Design review: a minibinder against pyridoxamine 5'-phosphate oxidase

The residue that gives this site its character is a tryptophan in a loop, just after a strand of small nonpolar side chains. The target is pyridoxamine 5'-phosphate oxidase from Planobispora, a member of the enzyme family that makes the active form of vitamin B6. All structures and binding outcomes below are computed predictions; none has been measured.

Target sequence: MTYSDGDPNGFLDEPHVGVLHAVARTGTLAVPVWYRRAADDISVITSLGSRKGRAISESGRFGLVVSTGYRYVSLEGPVVETRECDFARDLVPMAARYLGGDGGRYAALWRDAVGDDLRVFVMRPEHRYSADVTGEFAALGIRPLPLP
Starting binder sequence: SDIEVFPLSASDYPYDPNDEESKLEALEALAKAIKEIRKEAKKRGLKDVLIKLTDPDGNSLVVDPDSVHAVFLEMLRGGAGELISLANALYSS

Predicted starting complex, target first:
Amino acid sequence: MTYSDGDPNGFLDEPHVGVLHAVARTGTLAVPVWYRRAADDISVITSLGSRKGRAISESGRFGLVVSTGYRYVSLEGPVVETRECDFARDLVPMAARYLGGDGGRYAALWRDAVGDDLRVFVMRPEHRYSADVTGEFAALGIRPLPLP
Amino acid sequence: SDIEVFPLSASDYPYDPNDEESKLEALEALAKAIKEIRKEAKKRGLKDVLIKLTDPDGNSLVVDPDSVHAVFLEMLRGGAGELISLANALYSS
């Protein structure tokens, strides 16, 4: 049986929730996140005071795993940019990606709820792994599992 | 202690999956709850705040406040079990 990786960038562009992982002093941290892709880079929005914000700041790296059961993309690499989170440029488009609409209503509430120490961390993947077994299941006559 | 875990139940923020305004209202209520938790934590002098978010099936995940929205949406879509299993597999290595 041969597995394919399909269109990994197309999969990443769909608004799936990913799992961020980073090395912390207490071991590997892994938490759900919203993310955006721009070219080859992955960005996340994170409070500096959070466990993931501290882990990324200290290690200078994070990984992202996006999986739906049929498809899987795993990326890991160095942070190449850290910047203050801009409401219109960063927070609104992130909210719109996952919730639809213009994103501004929820973005304002998000900022208000979690404080004003939000940063954008941009990671450039050094390691990429992917698989998509949807075609293999179809070729075997097996109905694919529901996607989230 | 310098850190405290505050519980939230996803079932306290119900929405109608066929009504986008209902979904946004639930997220708004959740954001307000997080803000009140952070205000209370500040009054107590806590250094860190964590949220234990629990779905109706009893699955739970402990996250920082800025990740609660991502987990909440997956819990309401019925996808939280897979997401939580992945996070735990990565964490427990």
């Amino acid at each position: 049986m041969t597995y394919s990786d399909g269109d990994p960038n197309g999969f990443l562009d769909e608004p799936h929730v990913g799992v961020l992982h980073a090395v912390a002093r207490t071991g590997t941290l892994a938490v759900p996140v919203w993310y955006r892709r721009a070219a080859d880079d992955i960005s996340v929005i994170t409070s500096l005071g959070s466990r993931k914000g501290r882990a990324i700041s200290e290690s200078g790296r994070f990984g992202l795993v996006v999986s739906t059961g049929y498809r899987y993309v795993s990326l890991e690499g160095p942070v190449v940019e850290t910047r203050e989170c801009d409401f219109a440029r960063d927070l609104v488009p992130m909210a719109a990606r996952y919730l639809g609409g213009d994103g501004g209503r929820y973005a304002a509430l998000w900022r208000d709820a979690v404080g004003d120490d939000l940063r954008v961390f941009v990671m450039r993947p050094e390691h990429r792994y992917s698989a998509d077994v949807t075609g293999e299941f179809a070729a075997l006559g097996i109905r694919p599992l529901p996607l989230p | 202690s310098d850190i405290e875990v505050f519980p939230l139940s996803a079932s306290d923020y119900p929405y109608d999956p066929n009504d986008e305004e209902s979904k946004l209202e639930a997220l708004e209520a959740l954001a307000k709850a997080i803000k009140e938790i952070r205000k209370e934590a500040k009054k107590r002098g806590l250094k860190d705040v964590l949220i234990k978010l629990t779905d109706p099936d009893g699955n739970s995940l402990v996250v920082d406040p800025d990740s609660v929205h991502a987990v909440f949406l997956e819990m309401l879509r019925g996808g939280a079990g897979e997401l939580i299993s992945l996070a735990n597999a990565l964490y427990s290595s």

The tryptophan is W34 of the target. Around it lie three kinds of surface: nonpolar strand residues (V19, A30, P32, V33, V65), a helical patch with L99, Y106, L109 and W110, and charged groups, mostly basic (R51, K52, R54, R105) with one acid, D112. The binder is a 93-residue minibinder. Its helix 1 runs along the target's helical patch, its helix 2 sits by W34, its helix 3 covers the strands, and its own strands and loops approach R51 and K52. Each candidate below is compared with the reference, meaning the best design so far, which at first is the starting design.

1. The first candidate is D64I/H69Q. In the reference, D64 sits in a binder loop, where it forms a salt bridge with target R51, hydrogen-bonds to that residue's backbone and also touches S50. H69, on helix 2, lies against W34, Y106 and W110. Here D64I/H69Q is predicted to lower binding by a large margin, and the reference stays. The model gives no trustworthy placement for either new side chain, so no new contacts can be read. A plausible reason is that isoleucine has no charge to offer R51, but the two swaps are not separated.

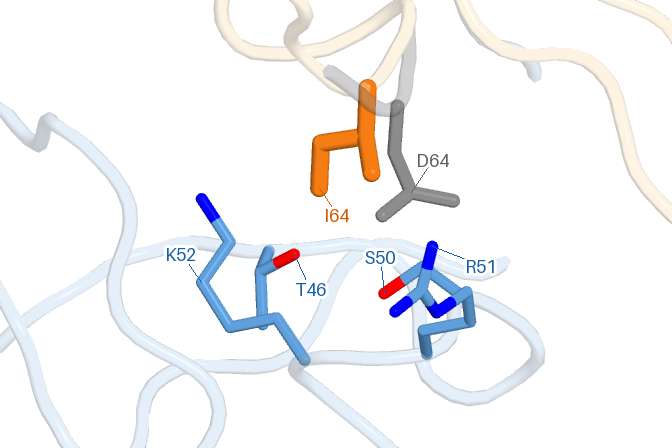
D64I on the binder, with the old side chain in gray, the new one in orange and target residues T46, S50, R51 and K52 in blue. In every panel, a dashed line is a polar contact in that particular model; the text follows the consensus of the predictions, so the two can differ.

2. The next candidate is N18D/K52E. Binder N18 is in a loop and binder K52 is on strand 2; neither makes a steady contact with the target. One would expect the N18D/K52E variant, compared with the reference, to bind about as tightly in the model. It is not carried forward. D18 and E52 also have no steady contact, which probably explains the result: a change of charge matters less where no target group is close.

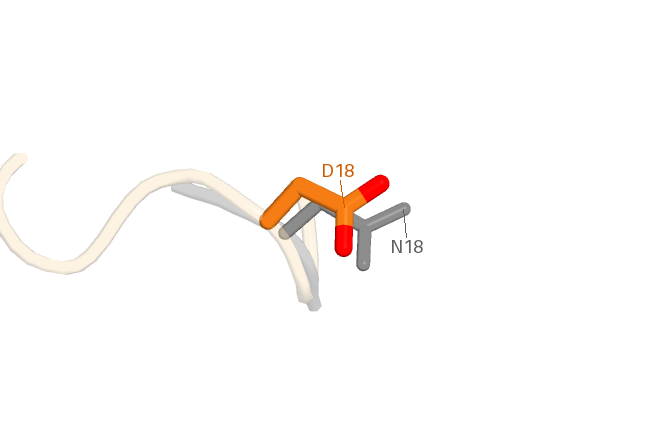
N18D on the binder, where no target residue is close enough to be drawn.

3. This candidate is E28D/D64A. E28, on helix 1, pairs with target R105 and packs against L109, while D64 holds R51 as described above. The E28D/D64A variant, set against the reference, is a weaker predicted binder, so the reference is unchanged. D28 keeps L109 but loses the salt bridge to R105, and A64 makes only light contact with S50 and K52. Nearby, L50 and V62 also let go of R51, and H69 leaves W110. The likely reason is the loss of charge pairing with two target arginines, though the share owed to each swap is unknown.

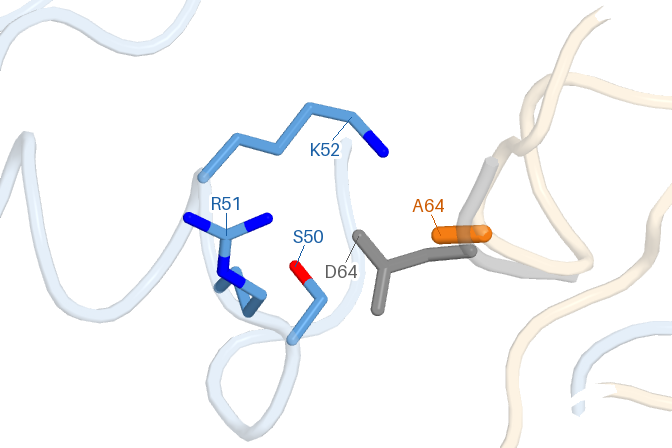
D64A on the binder, beside target residues S50, R51 and K52.

4. The candidate here is V63Y/L83F. V63, on binder strand 3, only grazes target P32 and R51. L83, on helix 3, packs against V17 and P32. Introducing V63Y/L83F is predicted to lower binding, and the reference holds. Y63 now packs on P32, but L61 loses its own contact there, while F83 touches the same two residues that L83 did. One inference is that the bulkier tyrosine takes L61's place on P32 with no net gain. The contacts do not show whether F83 does harm.

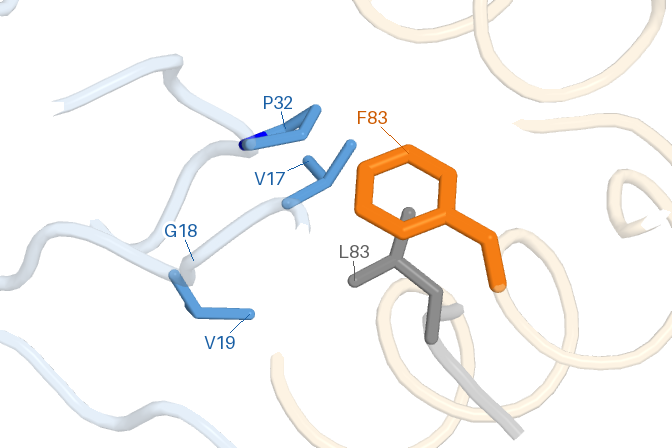
L83F on the binder, beside target residues V17, G18, V19 and P32.

5. A single swap follows: A70W. A70 is a small residue on helix 2, resting against target P32, V33 and W34. The A70W mutant should, by prediction, bind the target less avidly than the reference, which remains in place. W70 keeps all three contacts and adds W110. D64 also gains a salt bridge with K52, and R77 a hydrogen bond to the backbone of Y98. On helix 1, however, L27 loses L99, E28 loses its salt bridge with R105 and A31 loses L109. The likely reason is size: a side chain this large seems to gain local contact at the expense of helix 1.

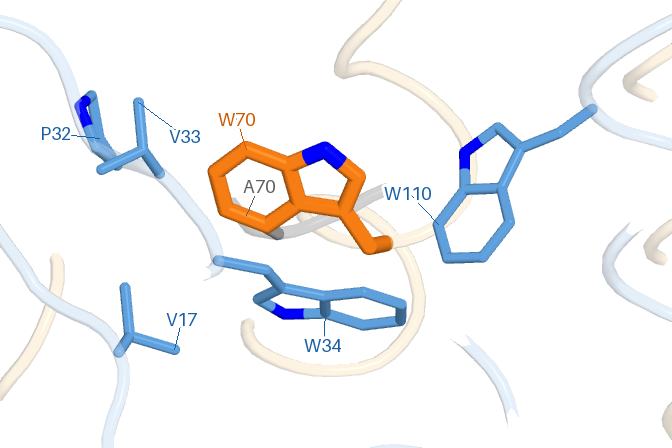
A70W on the binder, beside target residues V17, P32, V33, W34 and W110.

6. The candidate is K35M/Y91E. K35, on helix 1, forms a salt bridge with target D112, and Y91, near the end of helix 3, packs on T28. The interaction between the target and the K35M/Y91E variant benefits in the model, and this design becomes the new reference. M35 packs on D112 and A113 in place of the salt bridge. E91 packs on L29 and A30, and its side chain hydrogen-bonds to the backbone of A30. E28 now also packs on R105, D66 reaches S50 and L73 meets Y98, while A31 leaves L109. The new polar contact at A30 may account for some of the gain, but the pair was tested together.

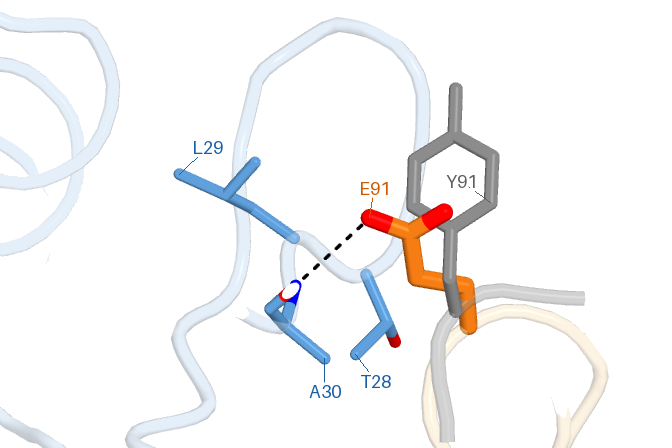
Y91E on the binder, beside target residues T28, L29 and A30.

7. Against the new reference comes L90A/E91A. L90, on helix 3, packs among target V19, H21, A30 and V65, and E91 makes the contacts with L29 and A30 just described. Here L90A/E91A is predicted to lower binding, so the reference is kept. A90 retains only H21, and A91 makes light contact with T28 and A30. A87 picks up V19 and L86 picks up S67, while E28 no longer packs on R105 and D66 loses S50. The probable reason is that alanine is too small to cover the nonpolar strands as leucine does; losing E91's hydrogen bond may add to this.

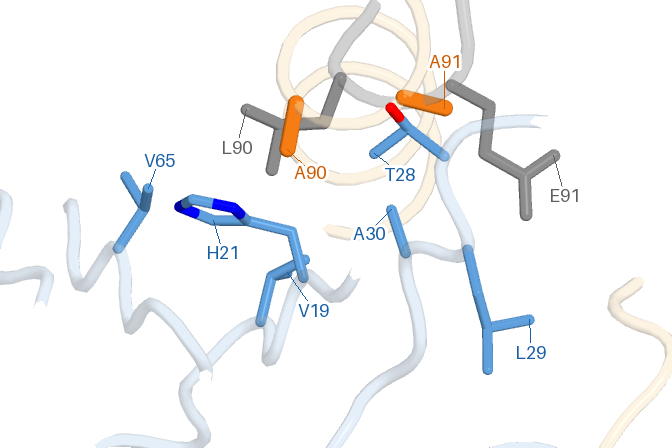
L90A and E91A on the binder, beside target residues V19, H21, T28, L29, A30 and V65.

8. The candidate is L24Y/M35H, both on helix 1. L24 packs on target R105 and Y106, and M35 on D112 and A113. One would expect the L24Y/M35H variant, compared with the reference, to bind the target more weakly in the model, and it is set aside. Y24 trades Y106 for L99 while keeping R105, and the H35 side chain hydrogen-bonds to the backbone of D112 but no longer packs on A113. E28 stops packing on R105, and D66 loses S50. Lost nonpolar contact is a possible reason, but the contacts do not settle which swap matters more.

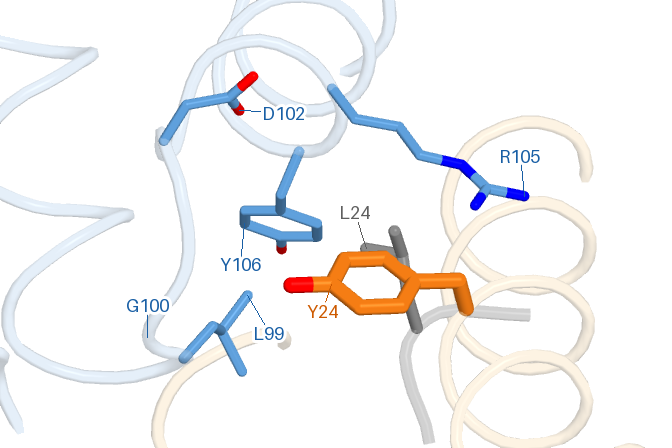
L24Y on the binder, beside target residues L99, G100, D102, R105 and Y106.

9. The next swap stands alone: D48K. D48 is on binder strand 2 and, in this reference, comes only loosely near target R54. The D48K variant, set against the reference, is a roughly equivalent predicted binder, and the reference does not change. The K48 side chain hydrogen-bonds to the backbone of G49 and packs on R51, though it also places a positive charge near R54. The new contacts perhaps offset the repulsion between like charges.

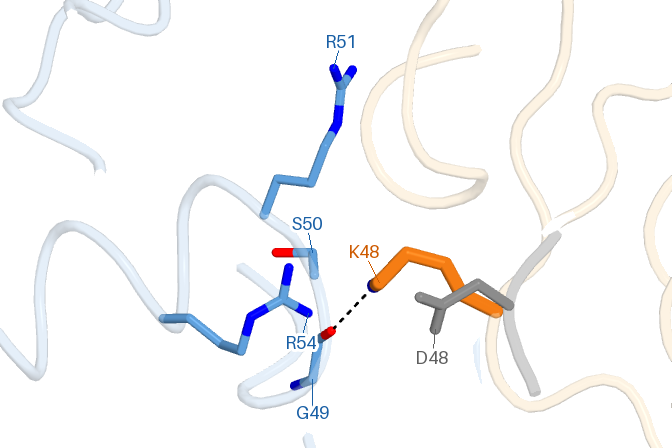
D48K on the binder, beside target residues G49, S50, R51 and R54.

10. This candidate is D66K/L86R. D66, in a binder loop, forms a salt bridge with target K52, hydrogen-bonds to S50 and to the backbone of S47, and packs on S47 and V114. L86, on helix 3, packs on V19 and V65. Introducing D66K/L86R is predicted to lower binding severely, and the reference survives. Neither new residue has a placement reliable enough to read contacts from. The likely reason is charge: one swap sets a lysine facing K52, and the other brings an arginine to a pair of valines. Either could be enough, and the result does not say which is.

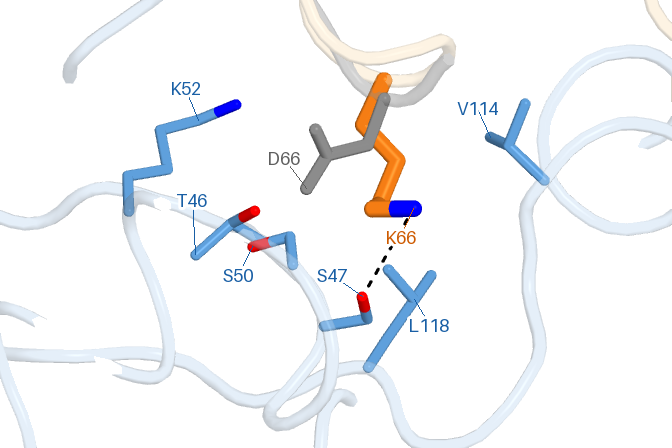
D66K on the binder, beside target residues T46, S47, S50, K52, V114 and L118.

11. V63Y returns, now with L90P. V63 still only grazes P32 and R51, and L90 still packs among V19, H21, A30 and V65. The V63Y/L90P mutant should, by prediction, bind the target far less avidly than the reference, which stands. Y63 packs on P32 and L61 again loses it. P90 has no steady contact at all, and L86 lets go of V19. New contacts from K32 to L109, D66 to T46 and H69 to Y106 do not make up for this. Proline fits poorly within a helix, so a disturbed helix 3 is the likeliest reason, with any part played by Y63 unresolved.

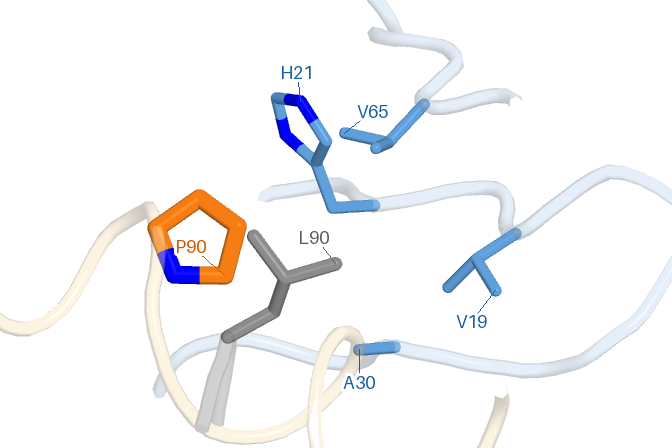
L90P on the binder, beside target residues V19, H21, A30 and V65.

12. The candidate is H69R/E91Y, which puts the starting tyrosine back at position 91. H69 lies against target W34, Y106 and W110, and E91 holds the backbone of A30 and packs on L29 and A30. The interaction between the target and the H69R/E91Y variant suffers badly in the model, leaving the reference as it was. R69 touches the same three aromatic residues, while Y91 makes only light contact with T28 and A30. D64 gives up R51's backbone and its packing there and gains a salt bridge with K52, and V62 loses its backbone hydrogen bond to R51. Losing E91's hydrogen bond may contribute, but the contacts do not explain so large a drop.

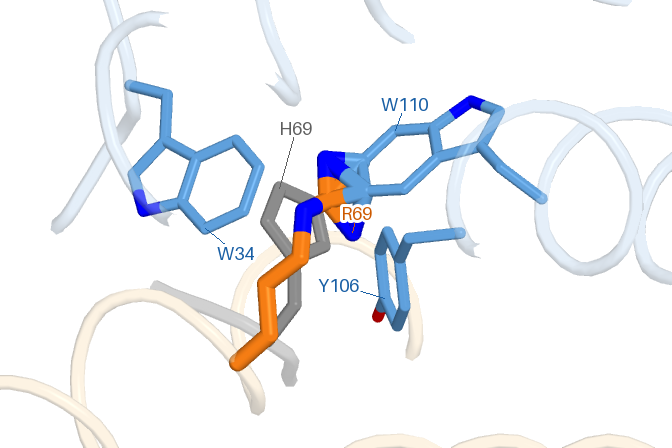
H69R on the binder, beside target residues W34, Y106 and W110.

13. M35V is tested by itself. M35, on helix 1, packs on target D112 and A113. Here M35V is predicted to keep binding roughly steady, and the reference is retained. V35 is shorter and packs on A113 alone. The inference is that contact with A113 serves about as well as contact with both residues when the side chain is nonpolar.

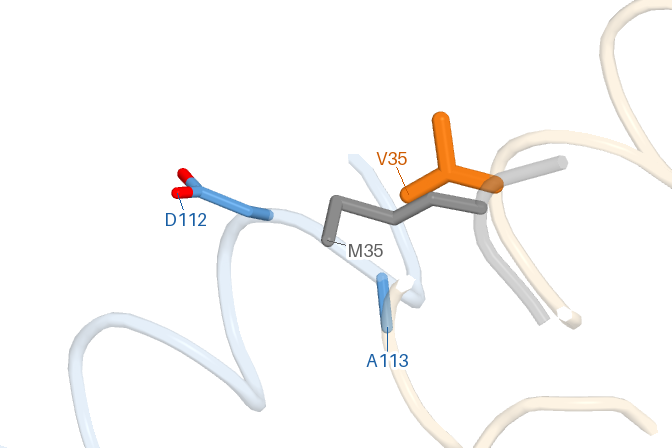
M35V on the binder, beside target residues D112 and A113.

14. The candidate is M35K/G79E. M35K restores the starting lysine, and G79, on helix 3, has no steady contact with the target. One would expect the M35K/G79E variant, compared with the reference, to bind the target more tightly in the model, and it becomes the new reference. K35 forms a salt bridge with D112 again, and A31 regains L109. E79 touches nothing steadily, S67 loses its hydrogen bond to the backbone of P32, and L73 leaves Y98. Pairing opposite charges at D112 is a likely reason, though G79E could help in a way the contacts do not reveal.

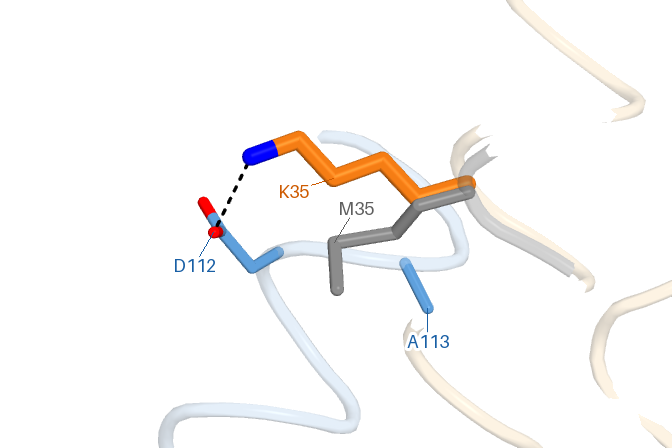
M35K on the binder, beside target residues D112 and A113.

15. E74A is another lone swap. E74 is on helix 2 and packs on target V17. The E74A variant, set against the reference, is a stronger predicted binder, and it takes over as the reference. A74 makes only light contact with V17. On helix 1, L24 packs on R105, K32 on L109 and K35 on A113. The likely reason is that a charged side chain gains little beside a valine, so removing it costs little and may let helix 1 sit closer.

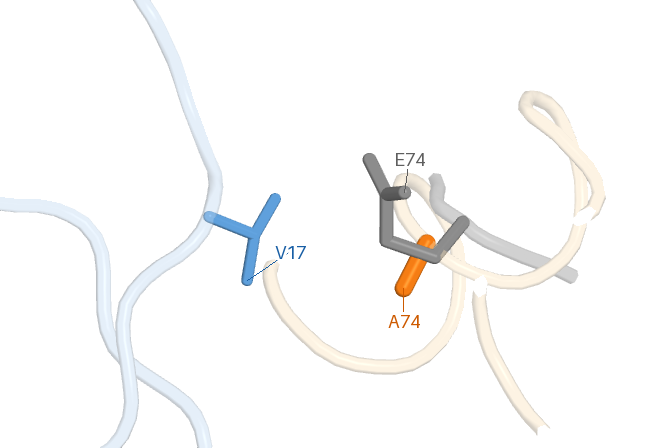
E74A on the binder, beside target residue V17.

16. The candidate is H69P/R77G, both on helix 2. H69 packs here on target W34 and W110, and the R77 side chain hydrogen-bonds to the backbone of P15. Introducing H69P/R77G is predicted to lower binding drastically, so the reference stays put. P69 keeps W110 and gains Y106 but loses W34, and G77 has no steady contact. E28 stops packing on R105, K32 leaves L109, and D66 moves from S47 to T46. Proline and glycine both suit helices poorly, so a weakened helix 2 is the probable reason; the two swaps cannot be told apart.

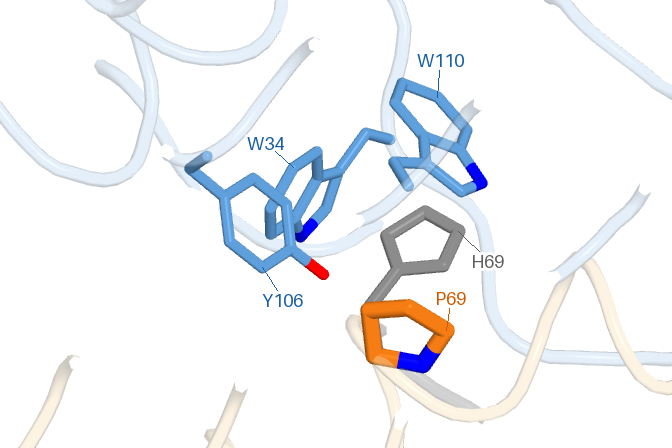
H69P on the binder, beside target residues W34, Y106 and W110.

17. D48K comes back, this time with A31I. A31, on helix 1, packs on target L109, and D48 again sits loosely near R54. The A31I/D48K mutant should, by prediction, bind the target about as the reference does, and it is not adopted. I31 adds Y106 and W110 to its contact with L109. K48 repeats its earlier contacts with G49 and R51, with the same like charge near R54, and D66 loses S50. The larger nonpolar side chain fits this patch, yet its extra contact brings no clear gain, perhaps because of what is lost at S50.

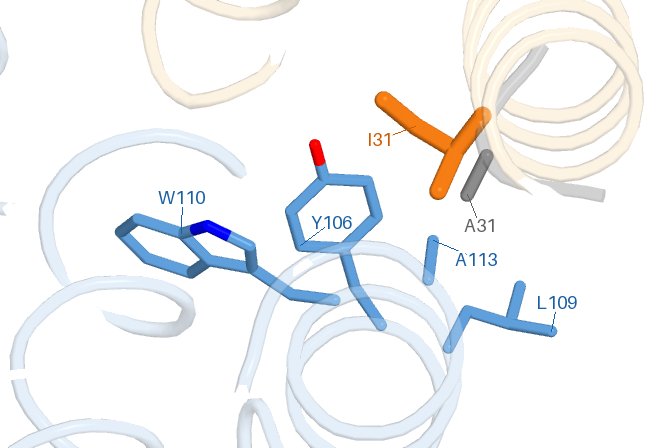
A31I on the binder, beside target residues Y106, L109, W110 and A113.

18. The candidate is V71I, on helix 2, where V71 packs on target P32. The interaction between the target and the V71I variant is essentially unaffected in the model, and the reference is kept. I71 packs on P32 just as valine did, while K35 loses its salt bridge with D112. The likely reason is that the slightly larger side chain finds no new partner.

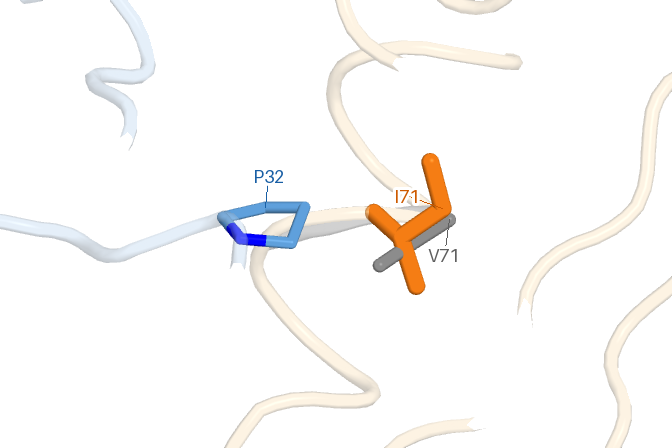
V71I on the binder, beside target residue P32.

The best design overall is therefore the one set by E74A. It differs from the starting design by E74A, G79E and Y91E, since position 35 has returned to lysine. It is predicted to bind far better than the start, with a confidently modelled interface.

Final binder sequence: SDIEVFPLSASDYPYDPNDEESKLEALEALAKAIKEIRKEAKKRGLKDVLIKLTDPDGNSLVVDPDSVHAVFLAMLRGEAGELISLANALESS

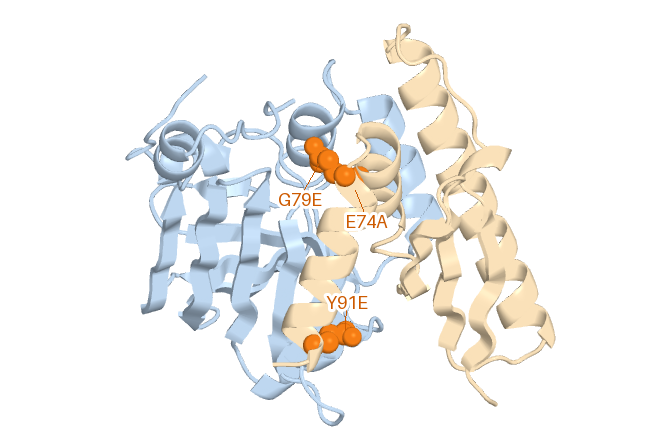
The whole final complex, with the target in pale blue, the binder in pale orange and the side chains that differ from the start as orange spheres.

What this target wants from a binder, as far as the predictions show, is a nonpolar core with charges placed to match. Over the strand residues V19, A30 and V65, they favor leucine at binder position 90: alanine and proline there both came with losses, though each had a partner swap. L86 shares that surface and is best left nonpolar. Next to it, glutamate at 91 is favored for its reach to the backbone of A30, with the caution that every test of 91 was paired.

Near W34, position 70 should stay small, as the lone A70W swap shows. H69 is worth keeping, since glutamine, arginine and proline each appeared in a much weaker candidate, always in company. At 74, alanine is favored over glutamate beside V17, and this result does stand alone.

Toward R51, K52 and R105, the predictions favor acids at 64, 66 and 28, again from paired swaps. Lysine at 35 suits D112, although methionine and valine there are about equal to each other. Positions 18, 48, 52 and 71 tolerate the changes tried, so they offer room for other needs but little expected gain. What to avoid is a basic residue facing K52, a charge among the strand valines, a bulky side chain at 70, and proline within the contacting helices.